# Designing a nanobody against AlbB

The target was AlbB, a protein from actinomycetes. The site of interest combined a largely helical patch of aromatic and charged residues with a neighboring loop whose backbone was available for hydrogen bonding.

Target sequence: MSAGEPEVRQVGEELLLLAAYLLSSGRGLLDEPRQYGTFRCLDAARRVLALAAGTGPHHPELDALRGRMDDVMCGPMGDHELDTLLDQMCERLATVLEDPDVISD

Starting nanobody sequence: EVQLLESGGGEVQPGGSLRLSCAASGFTLGYYYMSWYRQAPGKQREWVSRINSGGSTSYAESVKGRFTISRDNAKNTLYLQMSSLRAEDTAVYYCARMDPGEIHATYVWGQGTLVTVKP

Nothing was measured: all structures were predicted, and each outcome came from comparing how the modelled interfaces scored. Numbering ran sequentially along each chain, following no antibody scheme.

At the start, the binder's CDR1 lay against target D31, P33, Y36, F39 and M77. CDR2 reached target E32, R40 and the stretch from M73 to M77, where binder framework residues Y37 and W47 also made contact. CDR3 extended from target P33 and Y36 across to G78 and L82. Each trial made swaps in the working design, the best one so far, and was judged against it.

1. R50->L/S58->Y was predicted to be very harmful. In the binder's CDR2, R50 had hydrogen-bonded to the backbone of target M73 and G75, and S58 to that of M73. The variant could not be placed reliably on the target. Leucine's side chain cannot form such bonds, which may have mattered, although the bulky tyrosine could also have been responsible.

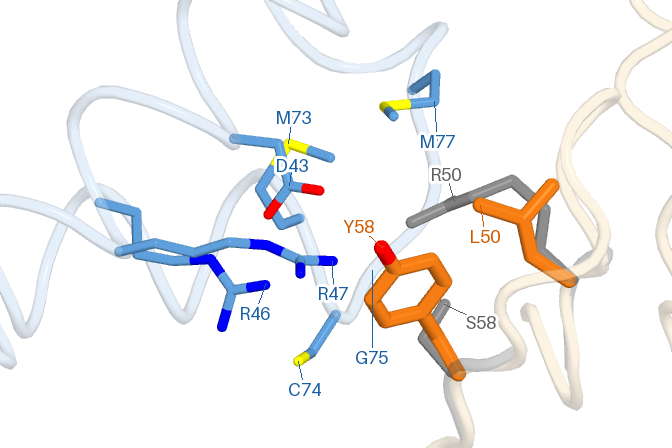
R50->L/S58->Y is overlaid on the earlier pose by target D43, R46, R47, M73, C74, G75 and M77, with old side chains gray, new ones orange and target residues blue. In every panel, a dashed line is a polar contact in that particular model; the text goes by what most predictions agree on, which may be fewer bonds.

2. A105->V/Y107->M underperformed in silico. In CDR3, valine touched target F39 and G78, where alanine had touched M77. Binder Y107 had hydrogen-bonded to the backbone of target M77 and G78, whereas methionine found no lasting partner. That loss probably outweighed a new bond from binder Y33 to target R40.

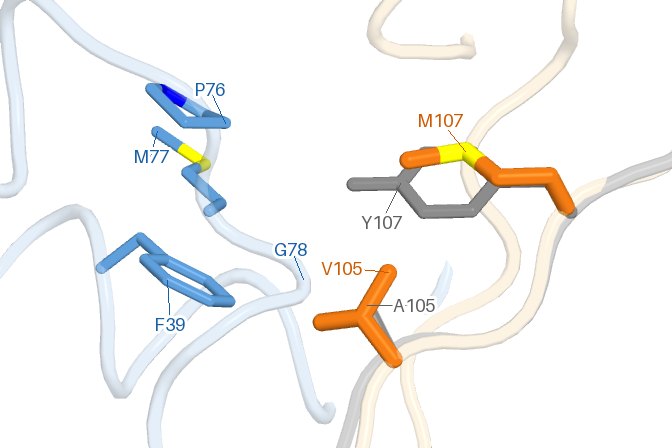
A105->V/Y107->M is shown with target F39, P76, M77 and G78.

3. Y59->W/P100->F was computed to be strongly unfavorable. Binder position 59 only grazed target C74 with either side chain. In CDR3, phenylalanine gave up proline's contact with target P33 and reached F39 and L82. Binder M98 also stopped resting against target Y36, and binder Y37 left target P76, suggesting that the larger ring disturbed the surrounding fit.

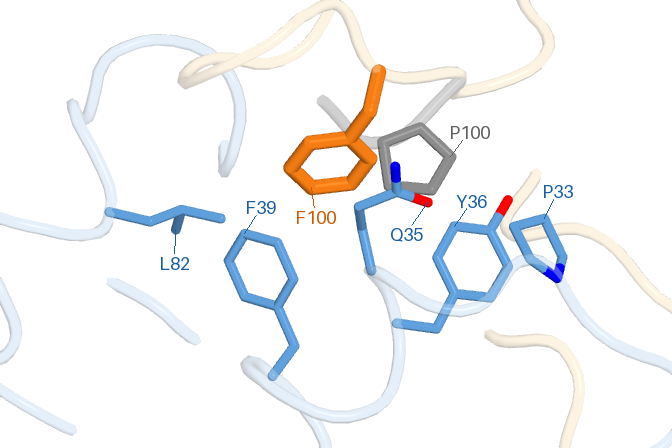
P100->F appears among target P33, Q35, Y36, F39 and L82.

4. Y31->L/S53->I outperformed the start in silico and became the working design. In CDR1, leucine kept the contact with target D31 and added E32. In CDR2, isoleucine traded serine's hydrogen bonds to target E32 and R40 for packing against E32 and Y36. Binder Y32 also reached target Y36, and binder Y33 now bonded to target R40, though some contacts disappeared, including the backbone bond between binder I103 and target L82. Better nonpolar cover of the target's Y36 ring was a plausible reason for the gain, but neither swap was tested alone.

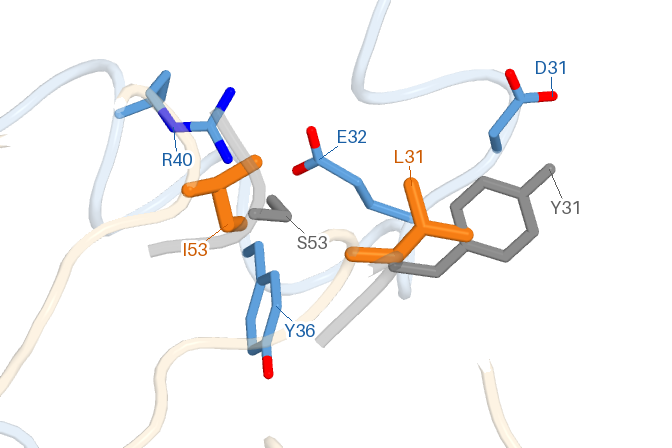
Y31->L/S53->I is drawn beside target D31, E32, Y36 and R40.

5. R50->H/S58->G was predicted to do substantial harm. Binder R50 had still been bonding to the backbone of target M73 and G75, with binder S58 against target C74. No trustworthy complex emerged. Histidine was perhaps too short to replace arginine's bonds, and glycine left no side chain for packing.

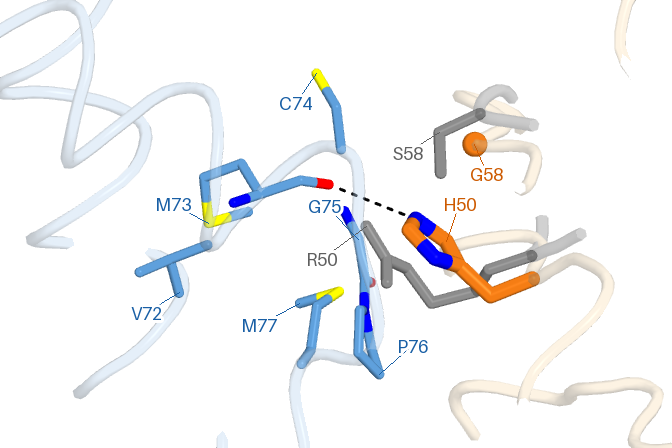
R50->H/S58->G is shown along target V72 through M77.

6. L31->W/Y107->F underperformed badly in silico. Binder L31 had lain against target D31 and E32, and binder Y107 had bonded to the backbone of target G78. The new contacts were too uncertain to read. Crowding by tryptophan or the loss of tyrosine's hydroxyl could each have contributed.

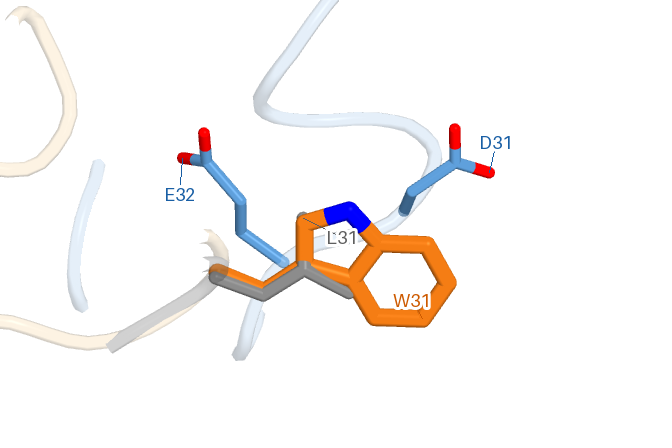
L31->W appears next to target D31 and E32.

7. S58->K/P100->G was computed to be unfavorable. Lysine kept serine's contact with target C74 but brought a positive charge near target R46. Glycine only brushed target Q35, where proline had fitted against P33, Q35 and Y36, and binder Y32 lost touch with target Y36. Both repulsion and reduced packing were likely costs.

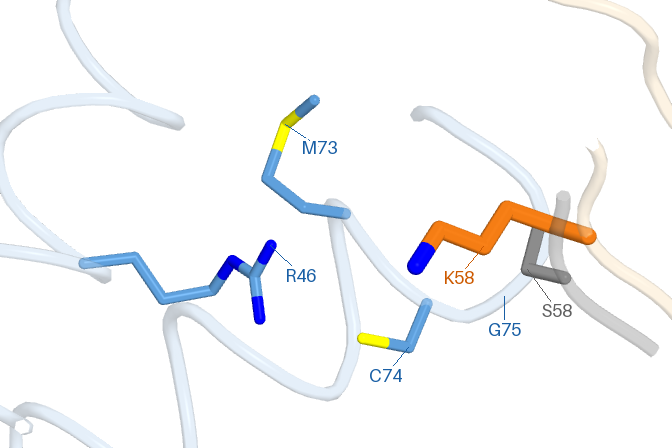
S58->K is drawn with target R46, M73, C74 and G75.

8. For L31->F/G101->Y, the predicted effect was very harmful. Phenylalanine retained target D31 but lost E32. In CDR3, glycine had skimmed target Q35, and tyrosine made no consistent contact. Binder I103 regained its backbone bond to target L82. These modest shifts did not explain so large a drop.

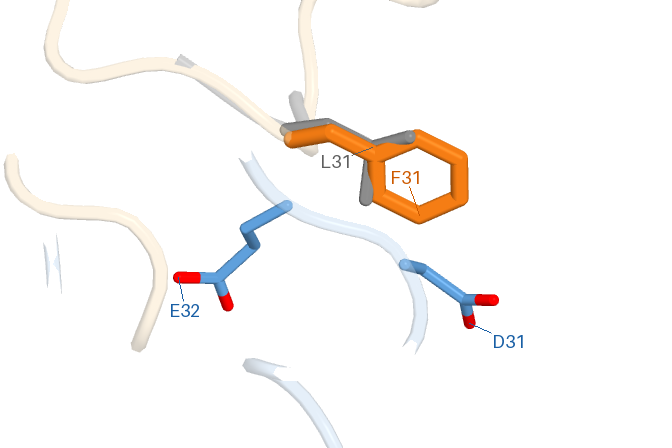
L31->F is shown beside target D31 and E32.

9. Y33->I/E102->S was computed to be highly unfavorable. Binder Y33 had sat among target Y36, F39 and M77, with a hydrogen bond to R40 and a backbone bond to Y36. Binder E102 had made a backbone bond to target Q35. The variant had no dependable placement, plausibly because isoleucine lacked tyrosine's broad ring and polar tip.

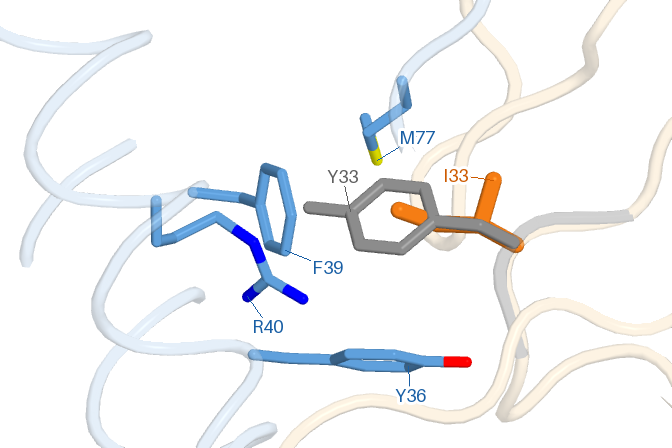
Y33->I is superimposed on the earlier pose, with target Y36, F39, R40 and M77.

10. Y33->F/I103->V underperformed by a wide margin in silico. Both swaps were conservative, yet the binding geometry became uncertain. Phenylalanine kept the ring but lacked the hydroxyl that presumably bonded to target R40. That suggested a ring alone was insufficient, though shortening binder I103, which had touched target D83, may have contributed.

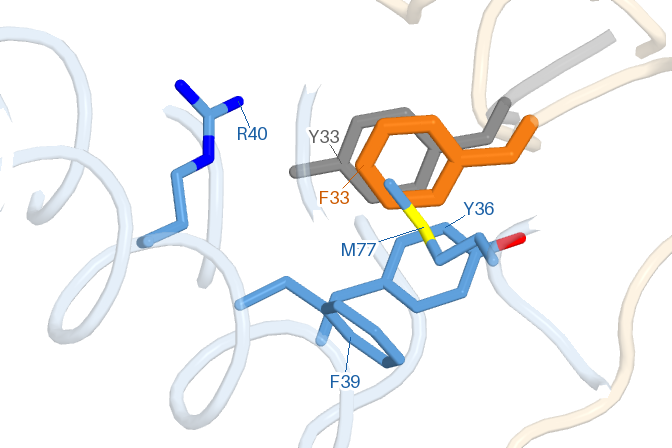
Y33->F appears among target Y36, F39, R40 and M77.

11. R50->T/N52->Q was predicted to be helpful, and both swaps joined the working design. Threonine gave up arginine's bonds to the backbone of target M73 and G75, keeping only faint contact with G75 and M77. Asparagine had hardly reached target M77, but glutamine, one carbon longer, bonded to the M73 backbone. Binder Y107 also gained packing against target G78 and a bond to D79. Glutamine seemed to take over part of arginine's role, which could explain why the earlier replacements of binder R50, made without it, fared poorly.

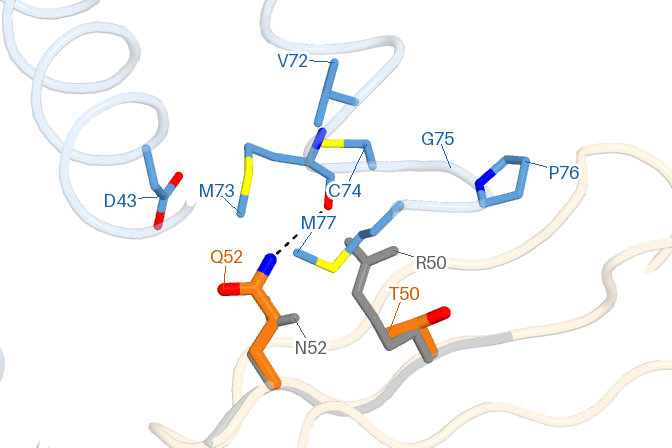
R50->T/N52->Q is shown with target D43 and V72 through M77.

12. L31->F/Y107->H was computed to be markedly unfavorable. Leucine had rested on target D31, whereas phenylalanine made only glancing contact with E32, P33 and Y36. Histidine bonded to the backbone of target M77 but lost tyrosine's hold on G78 and D79. The interface apparently loosened in both places.

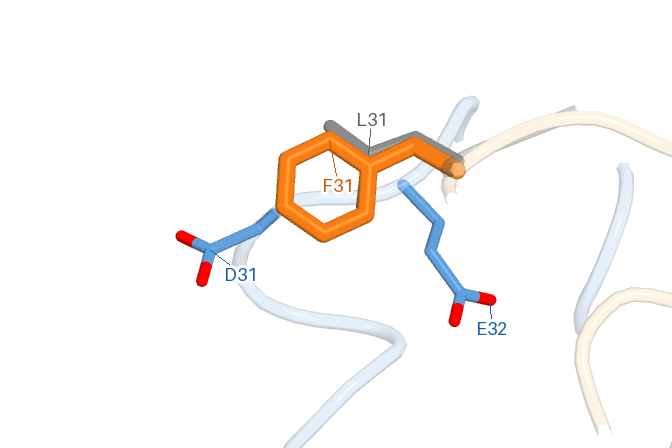
L31->F is drawn near target D31 and E32.

13. M98->W/Y107->N underperformed severely in silico. In CDR3, tryptophan kept methionine's contacts with target Y36 and F39 and added M77 and L82. Asparagine, however, lost tyrosine's links to target G78 and D79, while binder P100 left target P33 and binder A105 left target G78. The added contacts either failed to compensate or came at the expense of their neighbors.

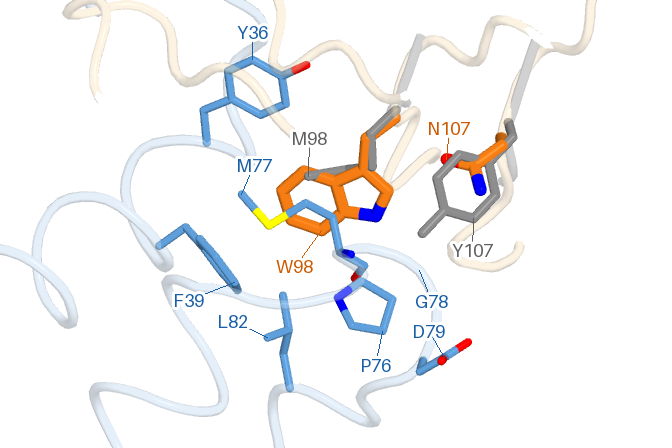
M98->W/Y107->N appears with target Y36, F39, P76 through D79, and L82.

14. L31->Y/Q52->N was predicted to be very harmful, although it restored two starting residues. Leucine had touched target D31, glutamine had bonded to target M73, and the variant could not be positioned with confidence. With binder R50 already gone, shortening Q52 may have left CDR2 without an anchor on the target backbone.

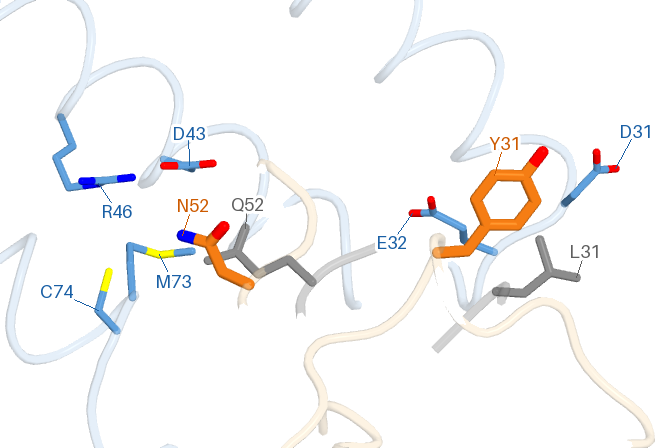
L31->Y/Q52->N is shown with target D31, E32, D43, R46, M73 and C74.

15. For Y32->L/E102->Y, the computed result was strongly unfavorable. Binder Y32 had leaned on target P33 and Y36, while binder E102 scarcely met target Q35. No reliable arrangement was found, so the loss of aromatic packing in CDR1 remained a tentative explanation.

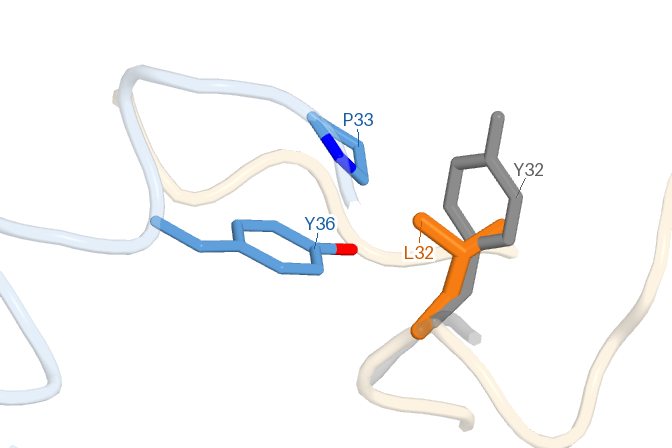
Y32->L is laid over the earlier pose beside target P33 and Y36.

16. L31->Y/Y33->L greatly underperformed in silico, and its placement was unresolved. The swaps put a ring where leucine had met target D31 and removed the tyrosine that engaged target Y36, F39, R40 and M77. The result matched the other replacements of binder Y33, none of which could offer a hydroxyl.

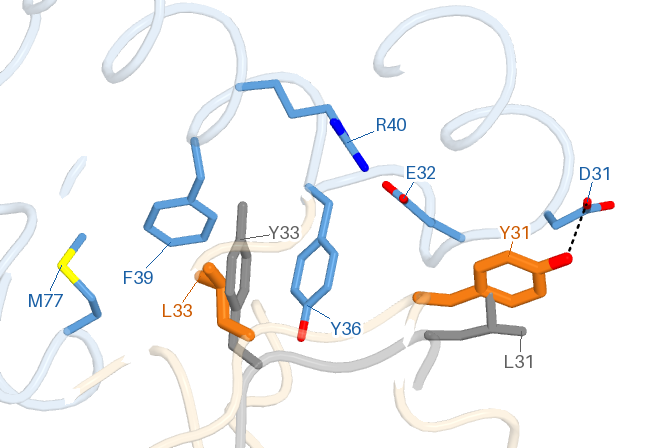
L31->Y/Y33->L is drawn with target D31, E32, Y36, F39, R40 and M77.

The best design overall came from trial 11 and carried Y31->L/R50->T/N52->Q/S53->I. It outperformed the start in silico, and its interface was predicted with confidence.

Final sequence: EVQLLESGGGEVQPGGSLRLSCAASGFTLGLYYMSWYRQAPGKQREWVSTIQIGGSTSYAESVKGRFTISRDNAKNTLYLQMSSLRAEDTAVYYCARMDPGEIHATYVWGQGTLVTVKP

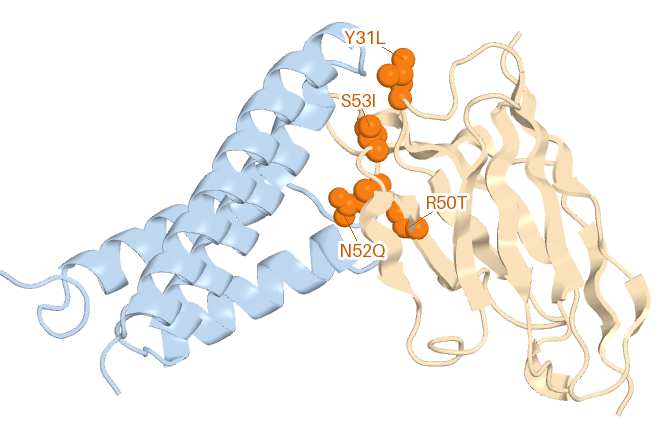
The whole final complex is shown with the target pale blue, the binder pale orange and side chains that differ from the start as orange spheres.

What, then, did AlbB want from a binder? Because swaps came in pairs, the lessons for single positions were inferences. The predictions favored surrounding target Y36 with aromatic and nonpolar side chains: binder Y32, Y33, I53, M98 and P100, with Y33 also bonding to target R40. At binder position 31, they favored leucine over aromatic rings.

Along target M73 to D79, the predictions favored side chains able to donate hydrogen bonds to the backbone. That meant tyrosine at binder position 107, and either arginine at 50 or, better, glutamine at 52 paired with threonine at 50. Binder W47, never varied, lay against target C74, G75 and P76, while the small binder residues S58 and A105 touched target C74 and G78. The changes to avoid, by these predictions, were removing the hydroxyl of binder Y33 or Y107, replacing P100 with glycine or a large ring, placing a positive charge near target R46, and giving up the bond to the target's M73 backbone without a substitute.